The starting design was an antibody Fv modelled against an endonuclease from Bacteroidota, or possibly one domain of that protein.

Target sequence: MKYYVYVLKSTMIEKHYVGFSTNVPRRLREHNAGKNRSTKPYRPYEILFIEAFDNKEGALSREKFLKSGQGREYIKKASWRNPPEADRLNTSPPMAGRI

Starting design: VH: QVQLVQSGAEVKKPGASVKVSCKASGYTFTNNLIHWVRQAPGQGLEWMGRINLKSGITKYAPRLQDRVTMTRDTSTSTVYMELSSLRSEDTAVYYCARLPPQGDPTEDYWGQGTTVTVSS VL: DVVMTQSPLSLPVTLGQPASISCKSSNWLELFGMLAFLNWFQQRPGQSPRRLIYEASKRDSGVPDRFSGSGSGTDFTLKISRVEAEDVGVYYCMQNFQSVYTFGQGTRLEIK

Residues are numbered sequentially along each chain, not by an antibody scheme. The heavy chain covered the target loops around Thr11–Ile13 and Arg43–Pro44. CDR-L1 lay on a largely hydrophobic target patch including Tyr4, Val24, Pro25, Ile47 and Ile50. Heavy Arg50 and light Glu55 formed salt bridges with target Glu46 and Arg29, respectively. All structures, and all verdicts on whether an edit helped, hurt or preserved binding, were computed rather than measured.

## Step 1: heavy N31G

Heavy N31G was predicted to be neutral, leaving the starting design as the current lead. This CDR-H1 position only grazed target Pro44 with or without its side chain. The light Glu55 salt bridge to target Arg29 disappeared at no evident cost.

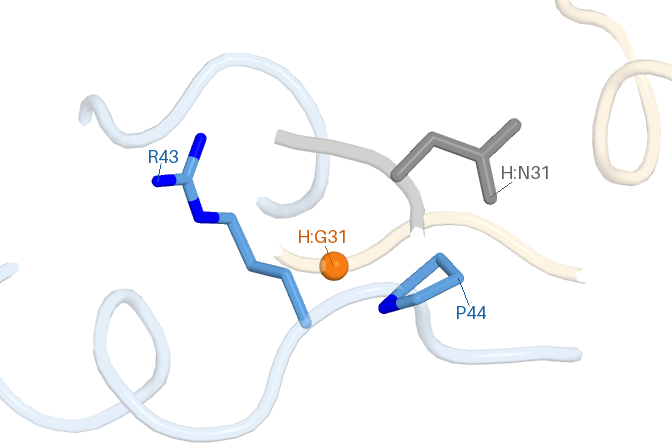
Heavy N31G near target Arg43 and Pro44, with the old side chain in gray, the new in orange and target residues in blue. The close-ups each come from a single predicted structure, whose polar contacts are dashed; only those that persist from model to model count as bonds in the text.

## Step 2: light Y101K

Light Y101K ranked level with the current lead and was set aside. The CDR-L3 tyrosine had hydrogen-bonded to target Glu46, whereas lysine found no stable partner despite its complementary charge. That hydrogen bond therefore seemed dispensable.

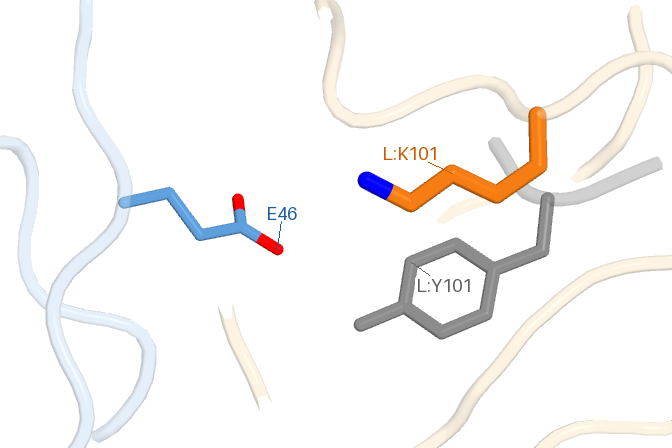
Light Y101K beside target Glu46.

## Step 3: heavy T30F

Heavy T30F came out ahead in the prediction and became the current lead. In CDR-H1, threonine had rested against target Arg43; phenylalanine kept that contact and also reached target Asn32. An aromatic ring offers a broad face to an arginine side chain, which may explain the gain even though heavy Ile57 lost touch with target Ile13.

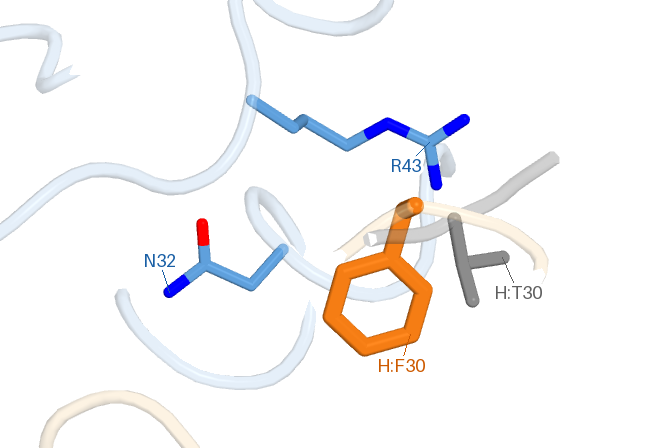
Heavy T30F with target Asn32 and Arg43.

## Step 4: light F97L + Q98N

Light F97L + Q98N brought no predicted change and was not kept. Both new CDR-L3 residues leaned on target Trp80, where the phenylalanine had lacked a regular partner, but the glutamine's hydrogen bond to the target Leu48 backbone was lost. These changes may have offset each other.

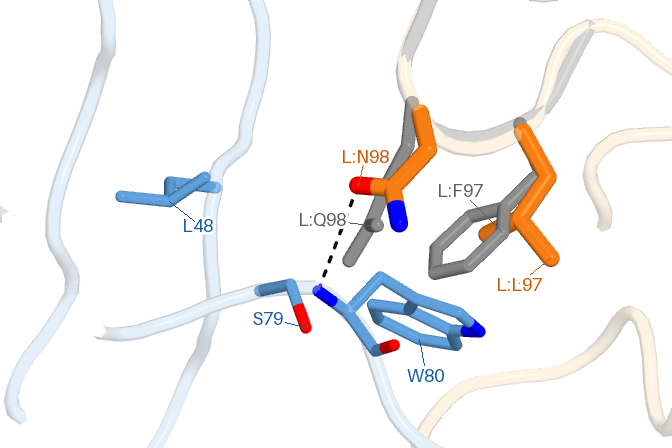
Light F97L + Q98N near target Leu48, Ser79 and Trp80, with the old binder overlaid on the new pose.

## Step 5: light W28S

Light W28S was predicted to be tolerated, and the current lead stood. This CDR-L1 tryptophan had touched the target in the starting design but no longer did so consistently, nor did serine. The pose shifted and CDR-H2 contacts moved from target Met12 toward Thr11, with no net effect.

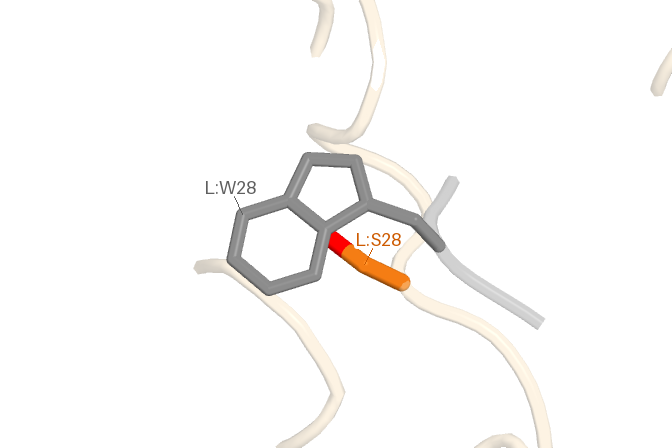
Light W28S, with the old binder overlaid on the new pose and no target residue near enough to draw.

## Step 6: light F97W

With light F97W the ranking held steady, so the edit was dropped. The larger CDR-L3 ring reached target Pro83, which phenylalanine had not, while heavy Phe30 drew away from target Asn32. Extra packing at this light position again brought no predicted advantage.

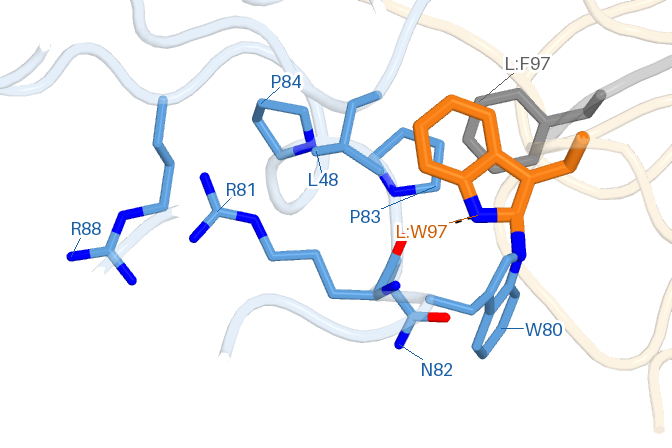
Light F97W among target residues including Leu48, Trp80 and Pro83.

## Step 7: heavy S55V + light S99D

Heavy S55V + light S99D ranked lower and was rejected. In CDR-H2, valine stayed against target Met12 but could not replace serine's hydrogen bond to its backbone, and heavy Asn52 lost its packing there. In CDR-L3, aspartate formed a salt bridge with target Lys9, where serine had merely brushed target Glu46. A branched valine may fit the heavy loop poorly, but neither edit was tested alone.

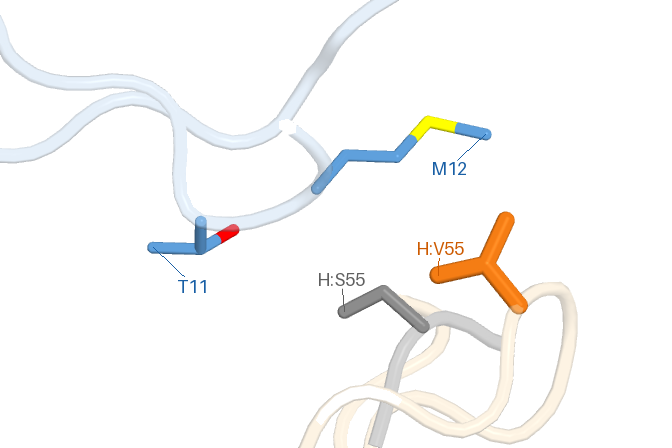
Heavy S55V beside target Thr11 and Met12.

## Step 8: heavy S55G

Heavy S55G was predicted to be beneficial and was carried forward. Glycine gave up the hydrogen bond to the target Met12 backbone and most of the packing there. However, heavy Asn52 gained packing and a hydrogen bond with target Thr11, and heavy Ile57 settled on target Met12. Glycine's backbone freedom plausibly let these neighbours seat better.

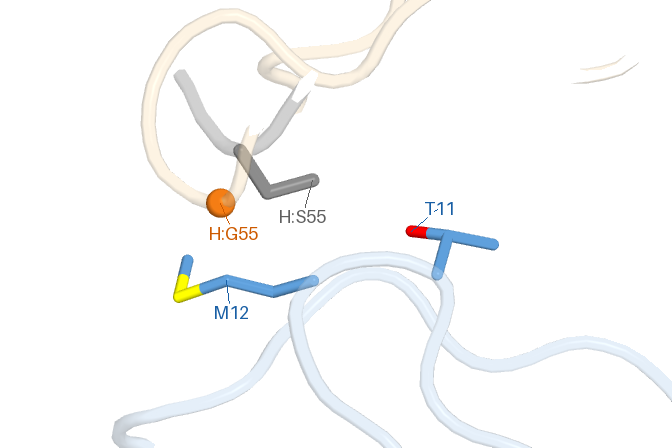
Heavy S55G beside target Thr11 and Met12.

## Step 9: light N27G

Light N27G made no difference to the ranking and was not adopted. Neither residue at this CDR-L1 position held on to the target, so there was probably little to lose.

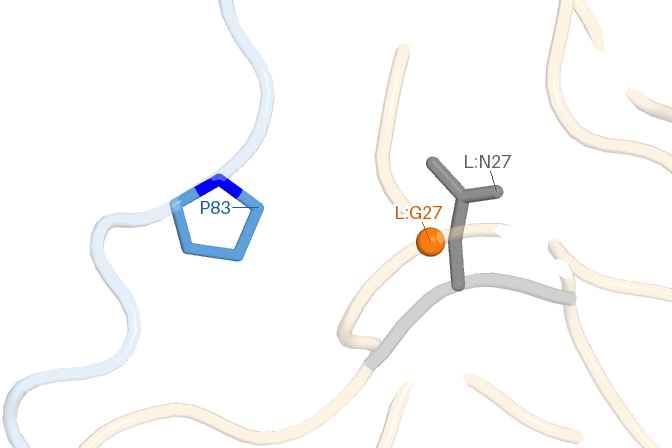
Light N27G near target Pro83.

## Step 10: heavy N52Q + Q102R

Heavy N52Q + Q102R was a predicted loss and was discarded. Glutamine at heavy position 52 kept most of asparagine's contacts but missed the hydrogen bond to the target Thr11 backbone. Arginine in CDR-H3 added a salt bridge to target Glu46 and backbone hydrogen bonds along that strand. The longer amide may have spoiled a close fit in CDR-H2, though the pair leaves the cause open.

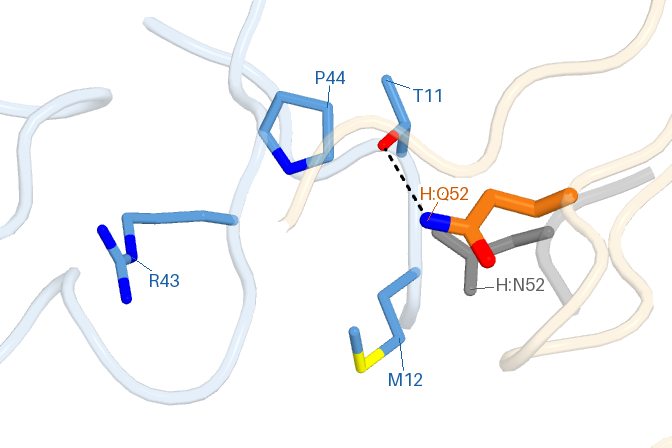
Heavy N52Q with target Thr11, Met12, Arg43 and Pro44.

## Step 11: light L35Y

Light L35Y came out even, so leucine stayed. In CDR-L1, leucine had sat against target Pro25, while tyrosine only skimmed target Pro25, Leu28 and Ile47. Light Phe37 gained contact with target Ile47, perhaps compensating.

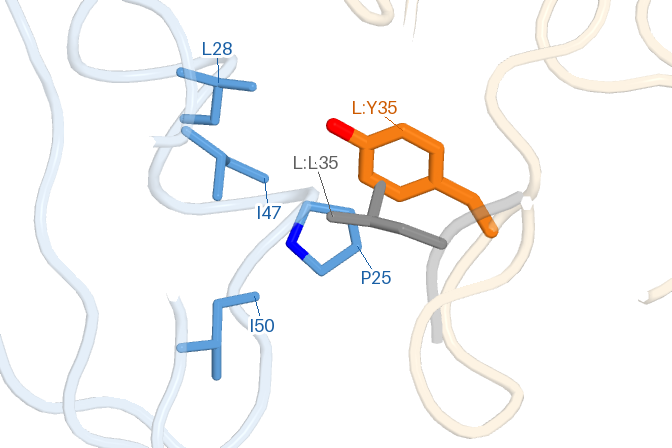
Light L35Y facing target Pro25, Leu28, Ile47 and Ile50.

## Step 12: heavy P105G

Heavy P105G was neutral in the prediction and was not retained. The CDR-H3 proline's faint contact with target Arg29 vanished and the pose shifted, yet the ring's rigidity appeared unnecessary.

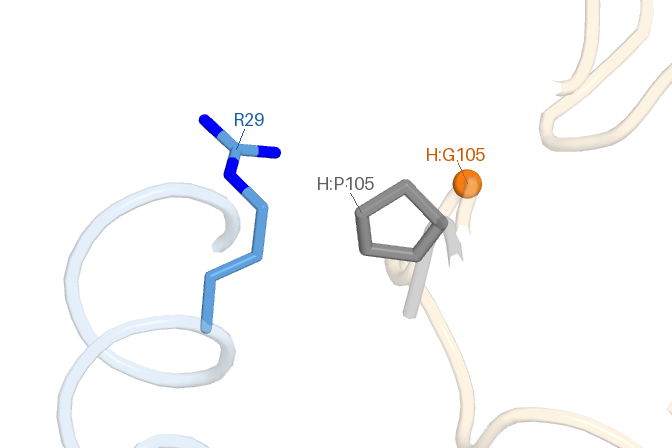
Heavy P105G near target Arg29.

## Step 13: heavy N32Y

Heavy N32Y ranked alongside the current lead without replacing it. The CDR-H1 asparagine had lightly touched target Met12, Arg43 and Pro44; tyrosine grazed only the last. New hydrogen bonds from heavy Asn52 and Lys54 to the target backbone at Arg43 and Pro41 yielded no predicted gain.

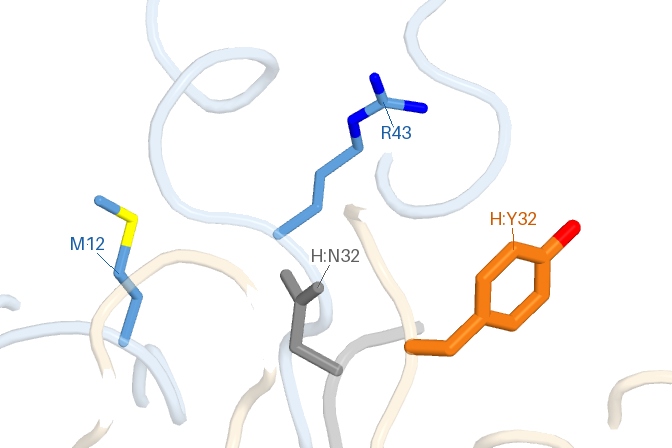
Heavy N32Y with target Met12 and Arg43.

## Step 14: heavy G103N + light F32D

Heavy G103N + light F32D ranked higher, and both edits entered the current lead. In CDR-H3, asparagine hydrogen-bonded to the target Pro25 backbone, where glycine had made no lasting contact. In CDR-L1, phenylalanine had lain against target Tyr4, Ile50, Ala52 and Pro94. Aspartate kept the Tyr4 packing, hydrogen-bonded to it and formed a salt bridge with target Lys2. This rim of the hydrophobic patch seems to accommodate a polar partner, although credit cannot be divided between the edits.

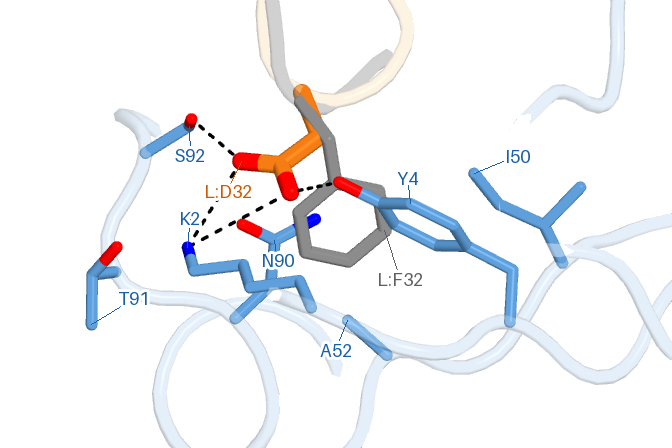
Light F32D among target residues including Lys2, Tyr4, Ile50 and Ala52.

## Step 15: heavy K54I + light M34K

Heavy K54I + light M34K was predicted to be severely damaging and was rejected. Isoleucine in CDR-H2 met target Met12 as lysine had. The CDR-L1 methionine had nestled against target Tyr4, Val24 and Pro25, and its replacement kept none of this. The pose shifted, breaking the light Asp32 salt bridge to target Lys2. Putting charge on a hydrophobic surface is the likelier cause, though that edit was not isolated.

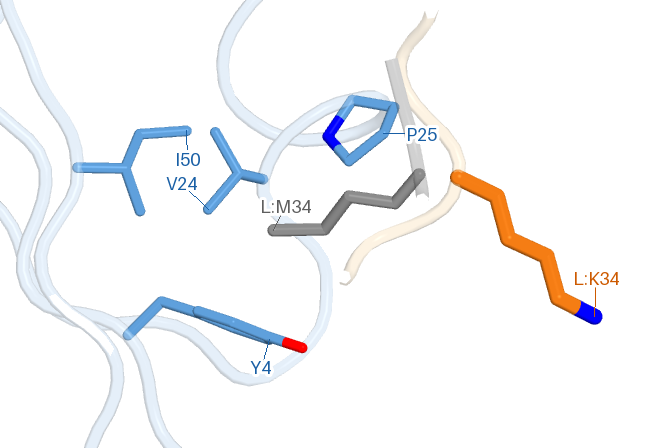
Light M34K facing target Tyr4, Val24, Pro25 and Ile50.

## Step 16: light W28S

Light W28S, repeated on the newer background, was again predicted to be neutral and was not kept. This time tryptophan had been resting on target Pro93 and Pro94. Serine lost those contacts, suggesting that they contributed little.

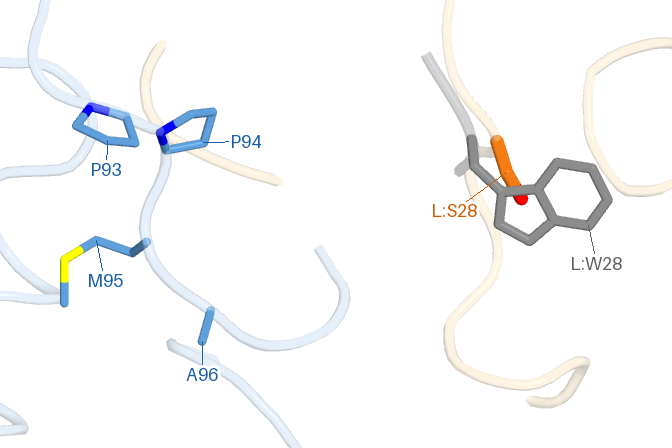
Light W28S near target Pro93, Pro94, Met95 and Ala96.

## Step 17: heavy F30L + light F37Y

Heavy F30L + light F37Y came out behind in the prediction, leaving the current lead in place. Leucine lost the contact with target Arg43, the CDR-L1 tyrosine scarcely reached target Ile47 where phenylalanine had packed, and the pose moved. Either loss of aromatic packing could have been responsible.

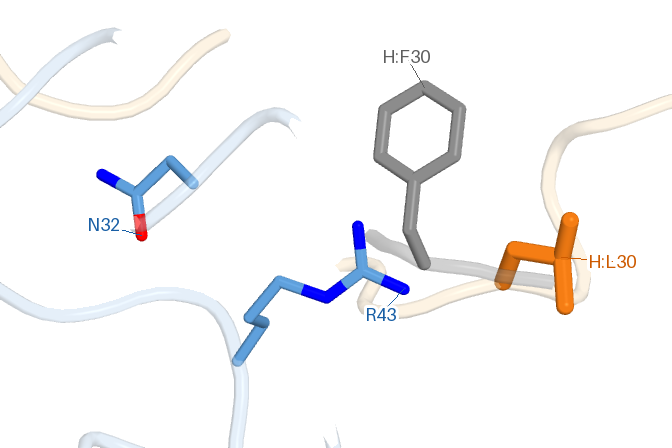
Heavy F30L with target Asn32 and Arg43.

## Step 18: heavy F30D + G55P

Heavy F30D + G55P ranked far lower and was discarded. Aspartate only brushed target Arg43 and Pro44, forming no salt bridge to replace the ring's packing. Proline pressed against target Met12 more than glycine had, but heavy Asn52 lost packing with target Thr11 and Met12, as did heavy Ile57 with target Ile13. Losing the ring and stiffening CDR-H2 may both have contributed.

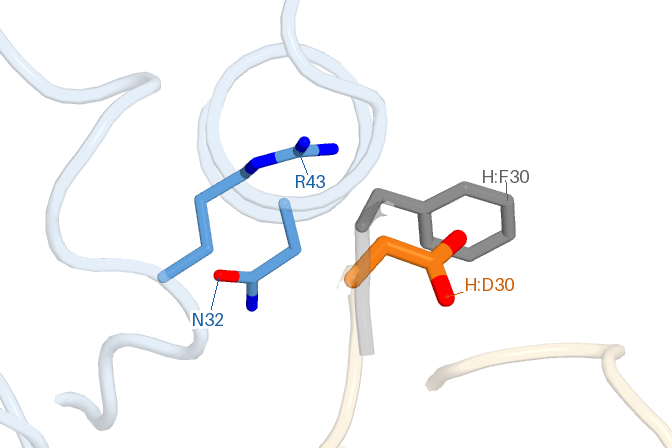
Heavy F30D with target Asn32 and Arg43.

## The final design and what the target wants

The best design came from step 14 and ranked far above the start. It carried heavy T30F + S55G + G103N and light F32D, and its interface was predicted with confidence.

Final design: VH: QVQLVQSGAEVKKPGASVKVSCKASGYTFFNNLIHWVRQAPGQGLEWMGRINLKGGITKYAPRLQDRVTMTRDTSTSTVYMELSSLRSEDTAVYYCARLPPQNDPTEDYWGQGTTVTVSS VL: DVVMTQSPLSLPVTLGQPASISCKSSNWLELDGMLAFLNWFQQRPGQSPRRLIYEASKRDSGVPDRFSGSGSGTDFTLKISRVEAEDVGVYYCMQNFQSVYTFGQGTRLEIK

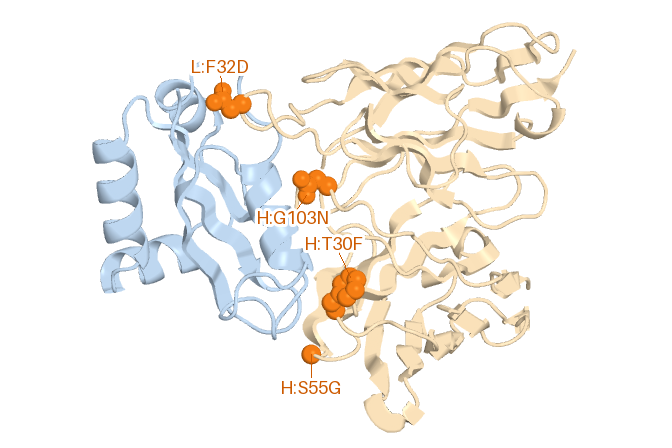
The final complex, with the target in pale blue, the binder in pale orange and side chains that differ from the start as orange spheres.

On the heavy chain, the predictions favored an aromatic ring at position 30 against target Arg43, and glycine at 55, with Asn52 and Ile57 engaging the target loop around Thr11 and Met12. Heavy Arg50 and Gln102 held the target strand at Glu46 and Ile47, though the arginine was never varied. On the light chain, they favored hydrophobic Met34 and Phe37 over target Tyr4, Val24, Pro25 and Ile47, on the evidence of paired edits. An acid at light 32, near target Lys2, was favored together with a hydrogen-bonding amide at heavy 103.

Also from paired edits, the predictions argued against positive charge at light 34, valine or proline at heavy 55, leucine or aspartate at heavy 30, and longer side chains at heavy 52 and 102 together. Added packing against target Trp80 or Pro83 brought no predicted benefit, and tryptophan at light 28 and tyrosine at light 101 appeared optional.